Student: What is the starting design, and how does it sit on its target?

Tutor: It is a 71-residue minibinder against shikimate kinase from Bacteroidota. The structures and binding effects here are all computed, not measured.

Target sequence: MNIYLLGYMGSGKTTVGKKLSRAMGCDFVDLDQQIESRIGQSIADFFSEKGEDEFRKIEREELQQTFQMKSMIVSLGGGTPCFFDNLEEINKNGKSVYLKLSATSLALRLQNAKTSRPIIQGLTDGELFEFVQQQLGEREQFYNRAHVIIKGESLEIKELVQLLEN

Starting design: DKELEKKLVKLAKRYVKFIRRYRVFMKKVNKEKEENGGELSEELEEEYKKWLKEARPYEKGLAPFEYLVKQ

The two are predicted to dock like this:
């Protein structure tokens, strides 16, 4: 059974996914990295050239290829569950885990990356929080349909392993 | 690239201003629902649909934002 990590940007899906894969003795894949390997460029550049609709189709195809794999930890992009029937298919083909953080926690994590991320530095702290709060609110209707919802601020990998092995 | 980042920052700022106006409207909606047993007037339902329609260009234009954060 594959495990799919859902969450907003800044939730730590890749970090948690790597730690979880080591603790459980299975392989890890970052779906965004798989997409970038396929398209031969960054996702941001692809958006500029081809647009969101083309990206979301490729994203869906790459997600569907993971359903044939076994014993994988897959970290998803923040938008991946929100398009097409992706969330329903994820829940059919694996176990989904939402790494839930508050908008406050997410905004603080994004701010801590501010010195290396010009796009975040262009926003005031209040602007960033309001942007995160709104987008998280829109996406949580999808994230909240995960099989497992766990608080990311206090996450212990050992506890997550016990939940998933039940 | 730098030009995409500048455009997205400007768009995100406009979206935040839109969000602030939308929240003021939603406070009015929630207050009327509480006072009228959960029902919303036809006028407010139409206004709500206009707000959702105005939101769509921001949401589509800002789709690449998160992928520039992770660079």
């Amino acid at each position: 059974m594959n495990i799919y990590l859902l969450g907003y940007m800044g939730s730590g899906k890749t970090t948690v996914g790597k730690k979880l894969s080591r603790a459980m003795g299975c392989d890890f894949v970052d779906l965004d990295q798989q997409i970038e390997s396929r398209i031969g460029q960054s996702i941001a550049d692809f958006f500029s050239e081809k647009g969101e609709d083309e990206f979301r189709k490729i994203e869906r195809e790459e997600l569907q290829q993971t359903f044939q794999m076994k014993s994988m930890i897959v970290s998803l992009g923040g938008g991946t569950p929100c398009f097409f029937d992706n969330l329903e298919e994820i829940n059919k083909n694996g176990k989904s885990v939402y790494l839930k953080l508050s908008a406050t926690s997410l905004a603080l994590r994004l701010q801590n990356a501010k010195t290396s991320r010009p796009i975040i530095q262009g926003l005031t702290d209040g602007e960033l929080f309001e942007f995160v709060q709104q987008q998280l609110g829109e996406r949580e209707q999808f994230y909240n349909r995960a099989h497992v919802i766990i608080k990311g601020e206090s996450l212990e990998i050992k506890e997550l392993v016990q939940l998933l092995e039940n | 690239d730098k030009e995409l980042e500048k455009k997205l920052v400007k768009l995100a700022k406009r979206y935040v201003k839109f969000i602030r106006r939308y929240r003021v409207f939603m406070k009015k909606v929630n207050k009327e629902k509480e006072e009228n047993g959960g029902e919303l007037s036809e006028e407010l339902e139409e206004e709500y649909k206009k707000w959702l329609k105005e939101a769509r260009p921001y949401e589509k234009g800002l789709a690449p934002f998160e992928y520039l954060v992770k660079q």

Two binder helices meet the target. The first lies along the target's I119, G122, L123 and F131 and pairs positive side chains with its E127 and E130. The end of the second, from L62 to V69, rests against the target's M9, F47, I119, I120 and F131, among others.

Student: The first trial is R20K+K60I+E66Y. What do those binder residues do?

Tutor: R20 forms a salt bridge with target E130, and K60 only grazes target E52 and D53. E66 lies against the target's M9, hydrogen-bonds to its G78 backbone and pairs with its R139. The swaps are predicted to diminish binding sharply. K20 has no steady partner, I60 only brushes E52, and Y66 rests on target Y8 and M9 without the polar bonds. Losing two salt bridges probably hurts, but the blame cannot be divided.

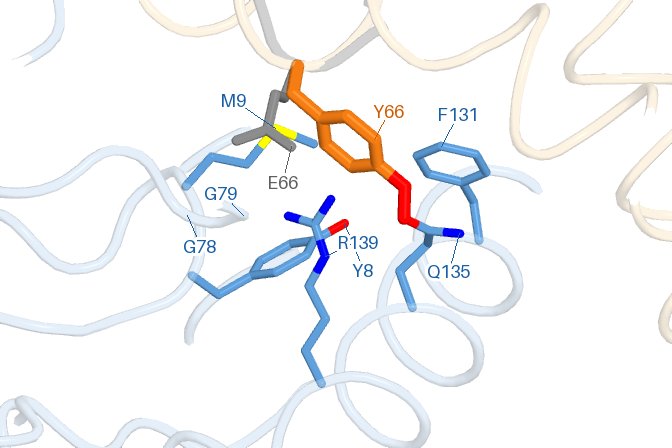
E66Y near target Y8, M9, G78 and R139, with the old side chain gray, the new one orange and target residues blue. Dashes in these pictures mark polar contacts in a single prediction; some don't hold up in repeat predictions, and the text doesn't count them.

Student: What about Y67H?

Tutor: Y67 sits against target I43, F47 and F55. Predicted binding is about the same, so the starting design remains the incumbent, the best so far. Histidine keeps I43 and F47 but not F55, suggesting that a smaller ring covers enough of this hydrophobic patch.

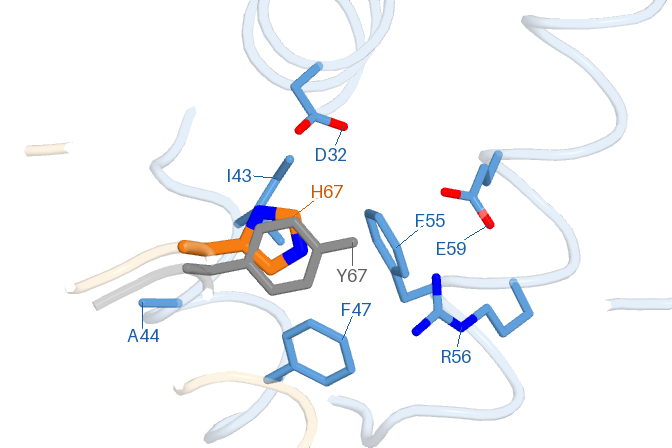
Y67H beside target I43, F47 and F55.

Student: And E5D+E66D+Y67M?

Tutor: E5 skims target P118 and I119, E66 bonds to target G78 and R139, and Y67 covers that hydrophobic patch. This trial is predicted to diminish binding greatly, and no reliable pose emerges. Aspartate may be too short to reach E66's partners, and methionine lacks a ring, though neither swap is isolated.

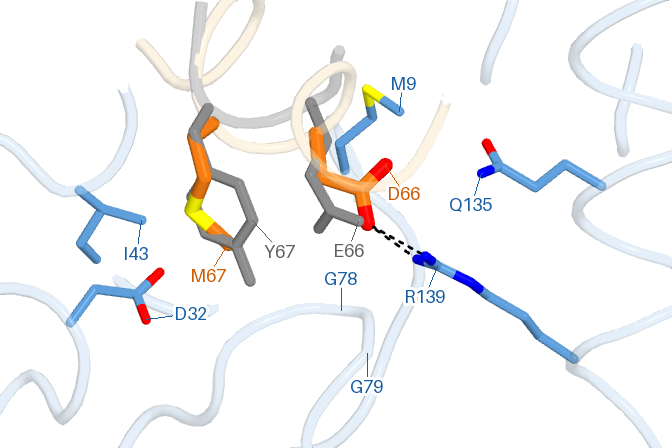
Y67M and E66D with target M9, I43, G78 and R139.

Student: How does V69A fare?

Tutor: V69 touches target M9 and I120, and its backbone hydrogen-bonds to target R117. Alanine is predicted to boost binding, and this becomes the incumbent. It keeps both packing contacts while the hydrogen bond drops out, so the contacts don't explain the gain. Perhaps a small residue that favors helices fits this spot more easily.

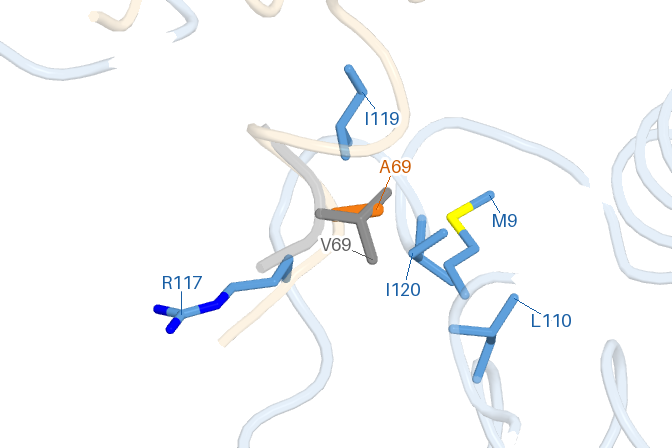
V69A among target M9, R117 and I120.

Student: Next is E45Q.

Tutor: E45, on the second helix, has no lasting contact with the target. Binding is predicted to be essentially unchanged, and the incumbent stays. Glutamine makes no contact either, so the charge here seems to matter little.

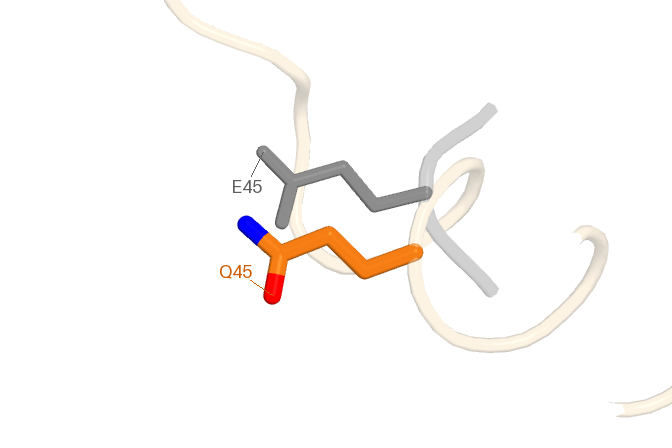
E45Q, with no target residue near enough to draw.

Student: What happens with K13L+E59N+E66I?

Tutor: K13 hydrogen-bonds to the target's G122 backbone, touches its L123 and pairs with its E127. The binder's E59 sits near the like-charged target E138, and E66 holds target G78 and R139. Together the swaps are predicted to diminish binding severely, leaving no trustworthy pose. Any relief of repulsion at 59 is probably outweighed by replacing two charged anchors with hydrocarbon.

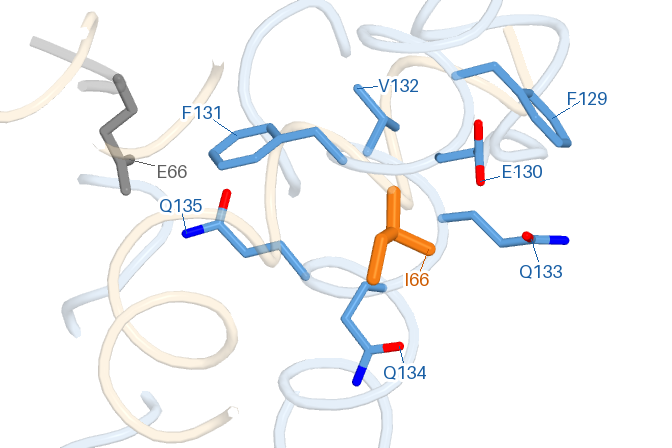
E66I, laid onto the earlier design's pose, with target residues F129 through Q135.

Student: And Y67K?

Tutor: In the incumbent, Y67 contacts target D32, I43, F47 and F55. Lysine is predicted to diminish binding heavily, and the binder cannot be placed with confidence. Since histidine is tolerated, the patch likely prefers a flat ring to a flexible, charged chain, even with an aspartate nearby.

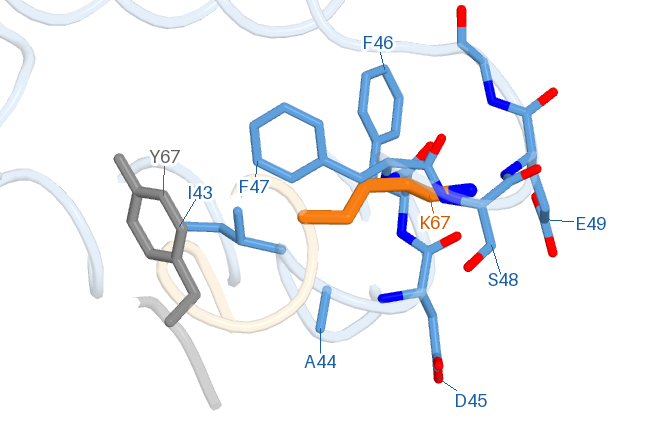
Y67K, laid onto the earlier design's pose, with target I43, A44, F47 and their neighbors.

Student: What of L4N+R20M+A63D?

Tutor: L4 brushes target A44 and S48, R20 pairs with target E130, and A63 nestles against target F47 and E52. The combination is predicted to diminish binding by a wide margin, with no dependable pose. Methionine cannot form a salt bridge, and D63 would put a negative charge beside E52. Either could contribute.

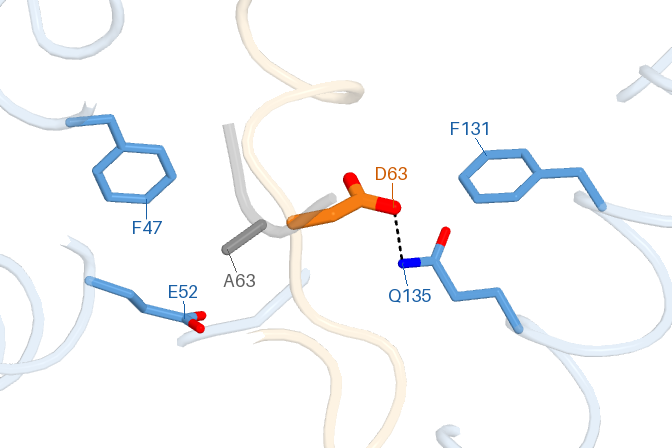
A63D near target F47, E52 and F131.

Student: How about A55K?

Tutor: The binder's A55 makes no steady contact with the target. This swap is predicted to boost binding and is carried forward. K55 forms a salt bridge with target E138, probably because lysine spans a gap that alanine cannot. Its charge may also offset the binder's E59, which lies near the same glutamate.

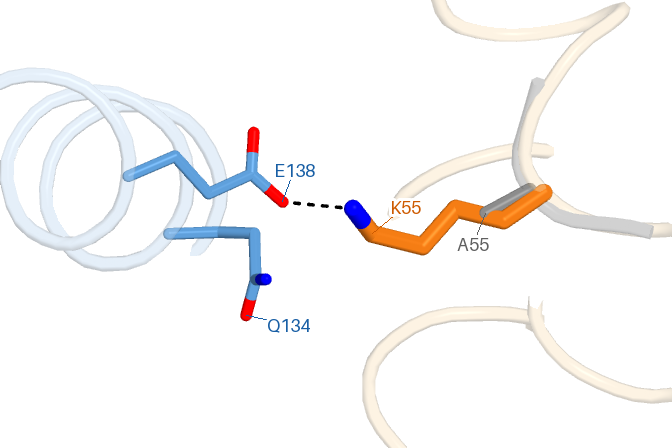
A55K facing target Q134 and E138.

Student: What does V9Y do?

Tutor: V9 lies against target I119 and G122. Tyrosine is predicted to diminish binding drastically, and no convincing pose is found. Glycine has no side chain, so the helix probably sits close to the target's backbone here, with little room for a large ring.

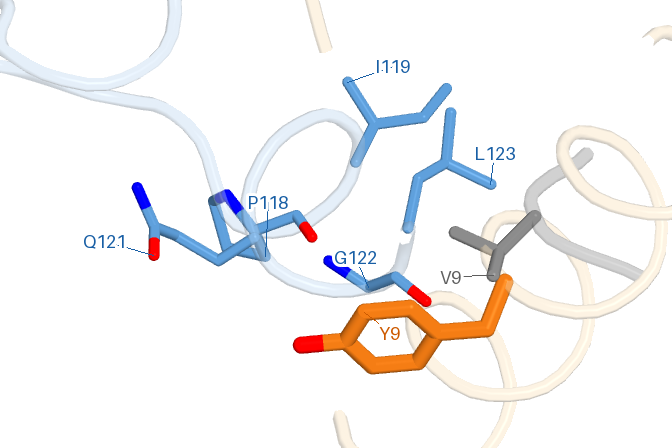
V9Y, laid onto the earlier design's pose, by target I119, G122 and L123.

Student: Then L8M+E45Q+E59D?

Tutor: L8 rests on target I119, E45 is out of contact, and E59 is close to target E138. The trio is predicted to boost binding, so all three swaps enter the incumbent. M8 still meets I119, Q45 touches nothing, and D59 remains near E138. Elsewhere, binder A12 gains target F131 while K13 loses target L123. E45Q is neutral by itself, which hints at the other two, but the contacts offer no clear cause.

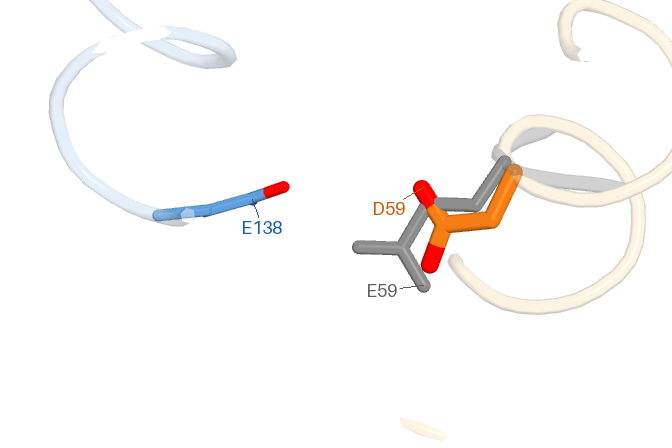
E59D near target E138.

Student: And K55I?

Tutor: K55 has its salt bridge to target E138. Isoleucine here is predicted to diminish binding steeply. It only grazes target Q134 and E138, although binder V16 picks up target F131. With lysine ahead of both alanine and isoleucine, this position seems to reward charge and reach more than hydrophobic bulk.

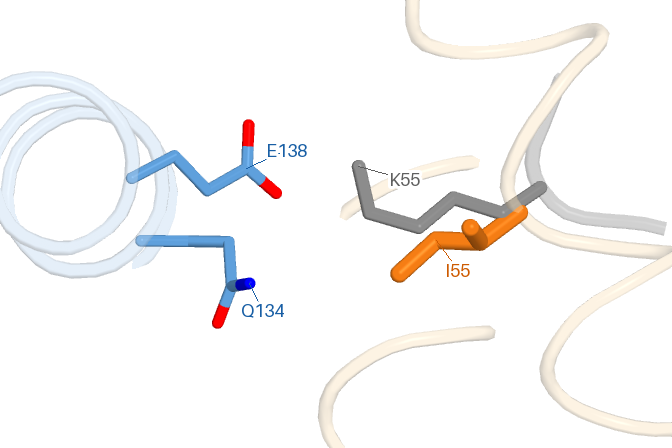
K55I beside target Q134 and E138.

Student: What about K13I+V16Y+Y67L?

Tutor: K13 bonds to target G122 and E127, V16 lies on target E127 and E130, and Y67 covers target I43, F47 and F55. These swaps are predicted to diminish binding greatly, and the pose becomes uncertain. They remove a charge, add bulk and take away a ring all at once, so their effects can't be separated.

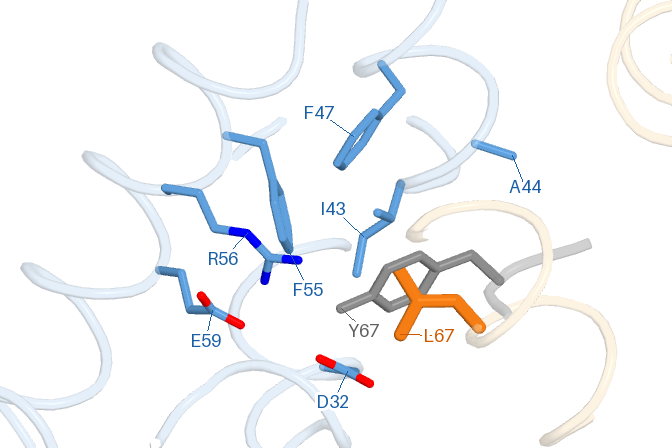
Y67L with target I43, F47 and F55.

Student: How does E66L fare alone?

Tutor: E66 still touches target M9 and bonds to target G78 and R139. Leucine is predicted to diminish binding, so the incumbent stands. L66 packs against target Y8 and M9 but makes neither polar bond. Binder F65 also loses M9 as A69 gains it, and K60 loses its salt bridge to target D53. Packing apparently cannot replace the glutamate's bonds, which fits the earlier trials that change 66.

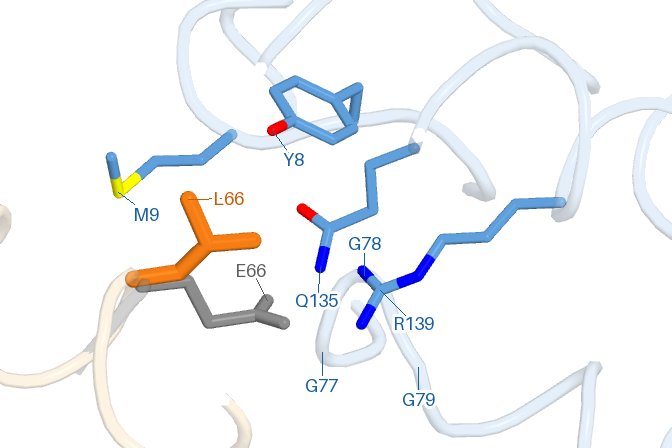
E66L among target Y8, M9, G78 and R139.

Student: And K13I alone?

Tutor: K13 reaches the target's G122 backbone and both touches and pairs with its E127. This one swap is predicted to diminish binding severely, with no credible pose. Isoleucine can supply neither polar bond, the likely cause. That loss could be enough to explain the two combinations that also replace K13.

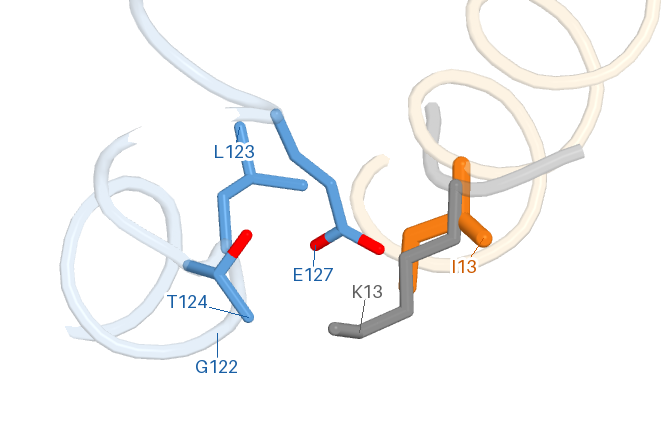
K13I near target G122, L123 and E127.

Student: Next is A63L.

Tutor: A63 sits against target F47 and E52. A leucine is predicted to diminish binding sharply. It keeps both contacts and adds target R56, and a few packing contacts appear elsewhere. However, binder E5 loses a salt bridge to target R117, and R23 loses a hydrogen bond to the target's E130 backbone. The larger side chain may shift the whole binder, so more contact need not mean a better fit.

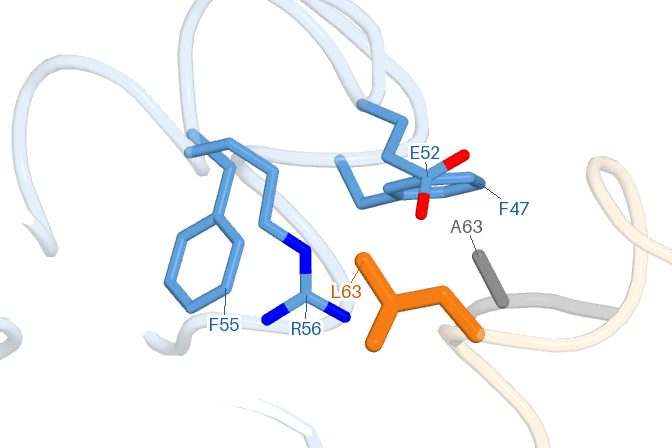
A63L with target F47, E52, F55 and R56.

Student: What about Y15F+A63K+E66I?

Tutor: Y15 leans on target F131, A63 on target F47 and E52, and E66 bonds to target G78 and R139. The set is predicted to diminish binding heavily. F15 keeps F131 and adds target Q134. K63 pairs with E52 but comes near the positive target R56, while I66 retains only target M9. Crowding at 63 and lost bonds at 66 would agree with the single swaps there, and Y15F cannot be judged separately.

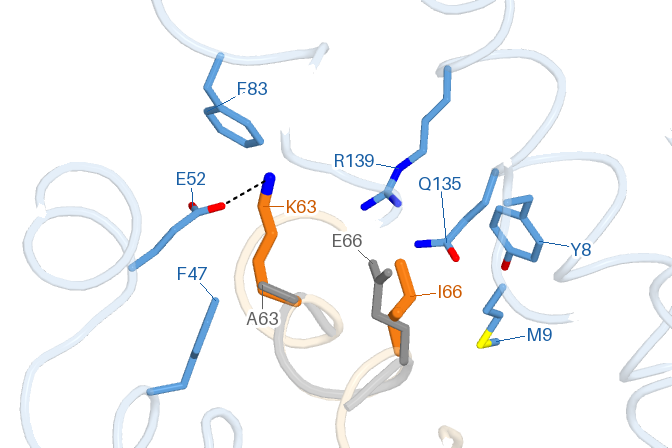
E66I and A63K with target M9, F47, E52 and R139.

Student: And K60R?

Tutor: In the incumbent, K60 forms salt bridges with target E52 and D53. Arginine leaves predicted binding roughly level and is not adopted. It pairs only with D53, and binder A12 loses target F131. Either positive side chain seems to serve beside this acidic pair.

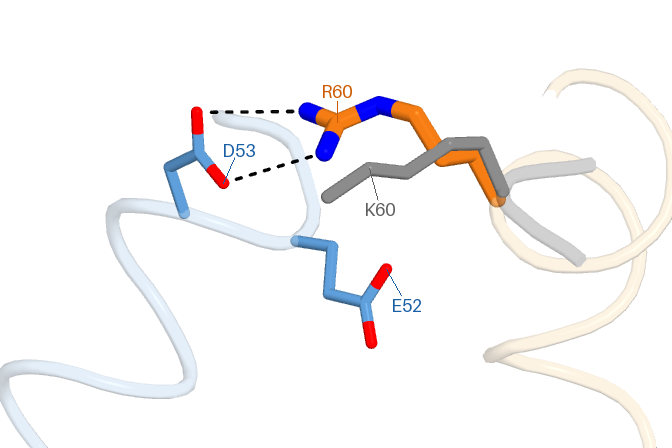
K60R facing target E52 and D53.

Student: What does F65Q do?

Tutor: F65 is surrounded by target M9, I119, I120, L123 and F131. Glutamine is predicted to diminish binding drastically, and the binder has no well-defined placement. A polar amide is probably a poor substitute for the ring that fills this hydrophobic pocket.

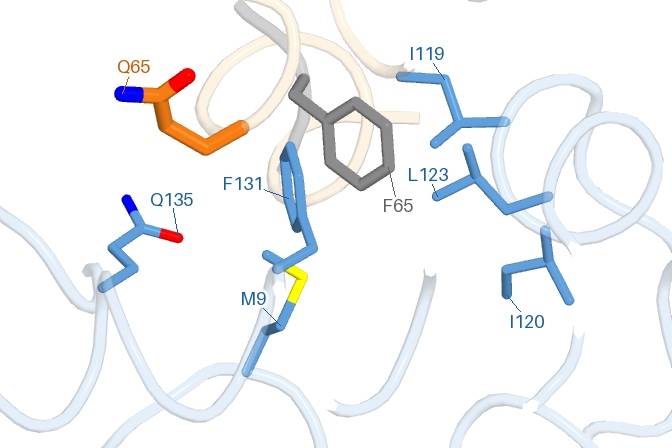
F65Q among target M9, I119, I120, L123 and F131.

Student: Which design comes out best overall?

Tutor: The one carrying L8M+E45Q+A55K+E59D+V69A. Its modelled interface is confident, and it is predicted to bind far better than the starting design.

Final design: DKELEKKMVKLAKRYVKFIRRYRVFMKKVNKEKEENGGELSEELQEEYKKWLKEKRPYDKGLAPFEYLAKQ

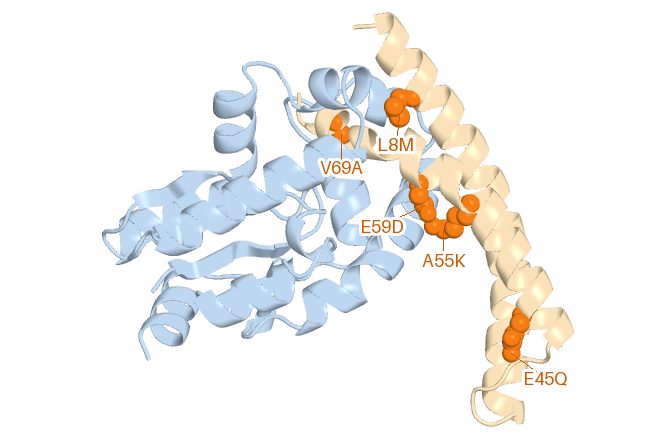
The whole final complex, with the target pale blue, the binder pale orange and side chains that differ from the start as orange spheres.

Student: So what does this target want from a binder?

Tutor: The predictions favor a hydrophobic center ringed by matched charges. At the center, the binder's F65 fills the pocket between the target's M9, I119, I120, L123 and F131, and a ring at 67, tyrosine or histidine, covers target I43 and F47. Around them, the favored pairs are K13 with target G122 and E127, E66 with target G78 and R139, and K55 with target E138. Lysine or arginine at 60 suits target D53. R20 with target E130 looks worth keeping, though it is only ever changed alongside other residues.

Small side chains are favored where the fit seems close, with valine at 9 and alanine at 63 and 69. The predictions argue against bulk at 9 or 63, glutamine at 65, lysine at 67, and hydrophobic replacements for the charged residues at 13, 55 and 66.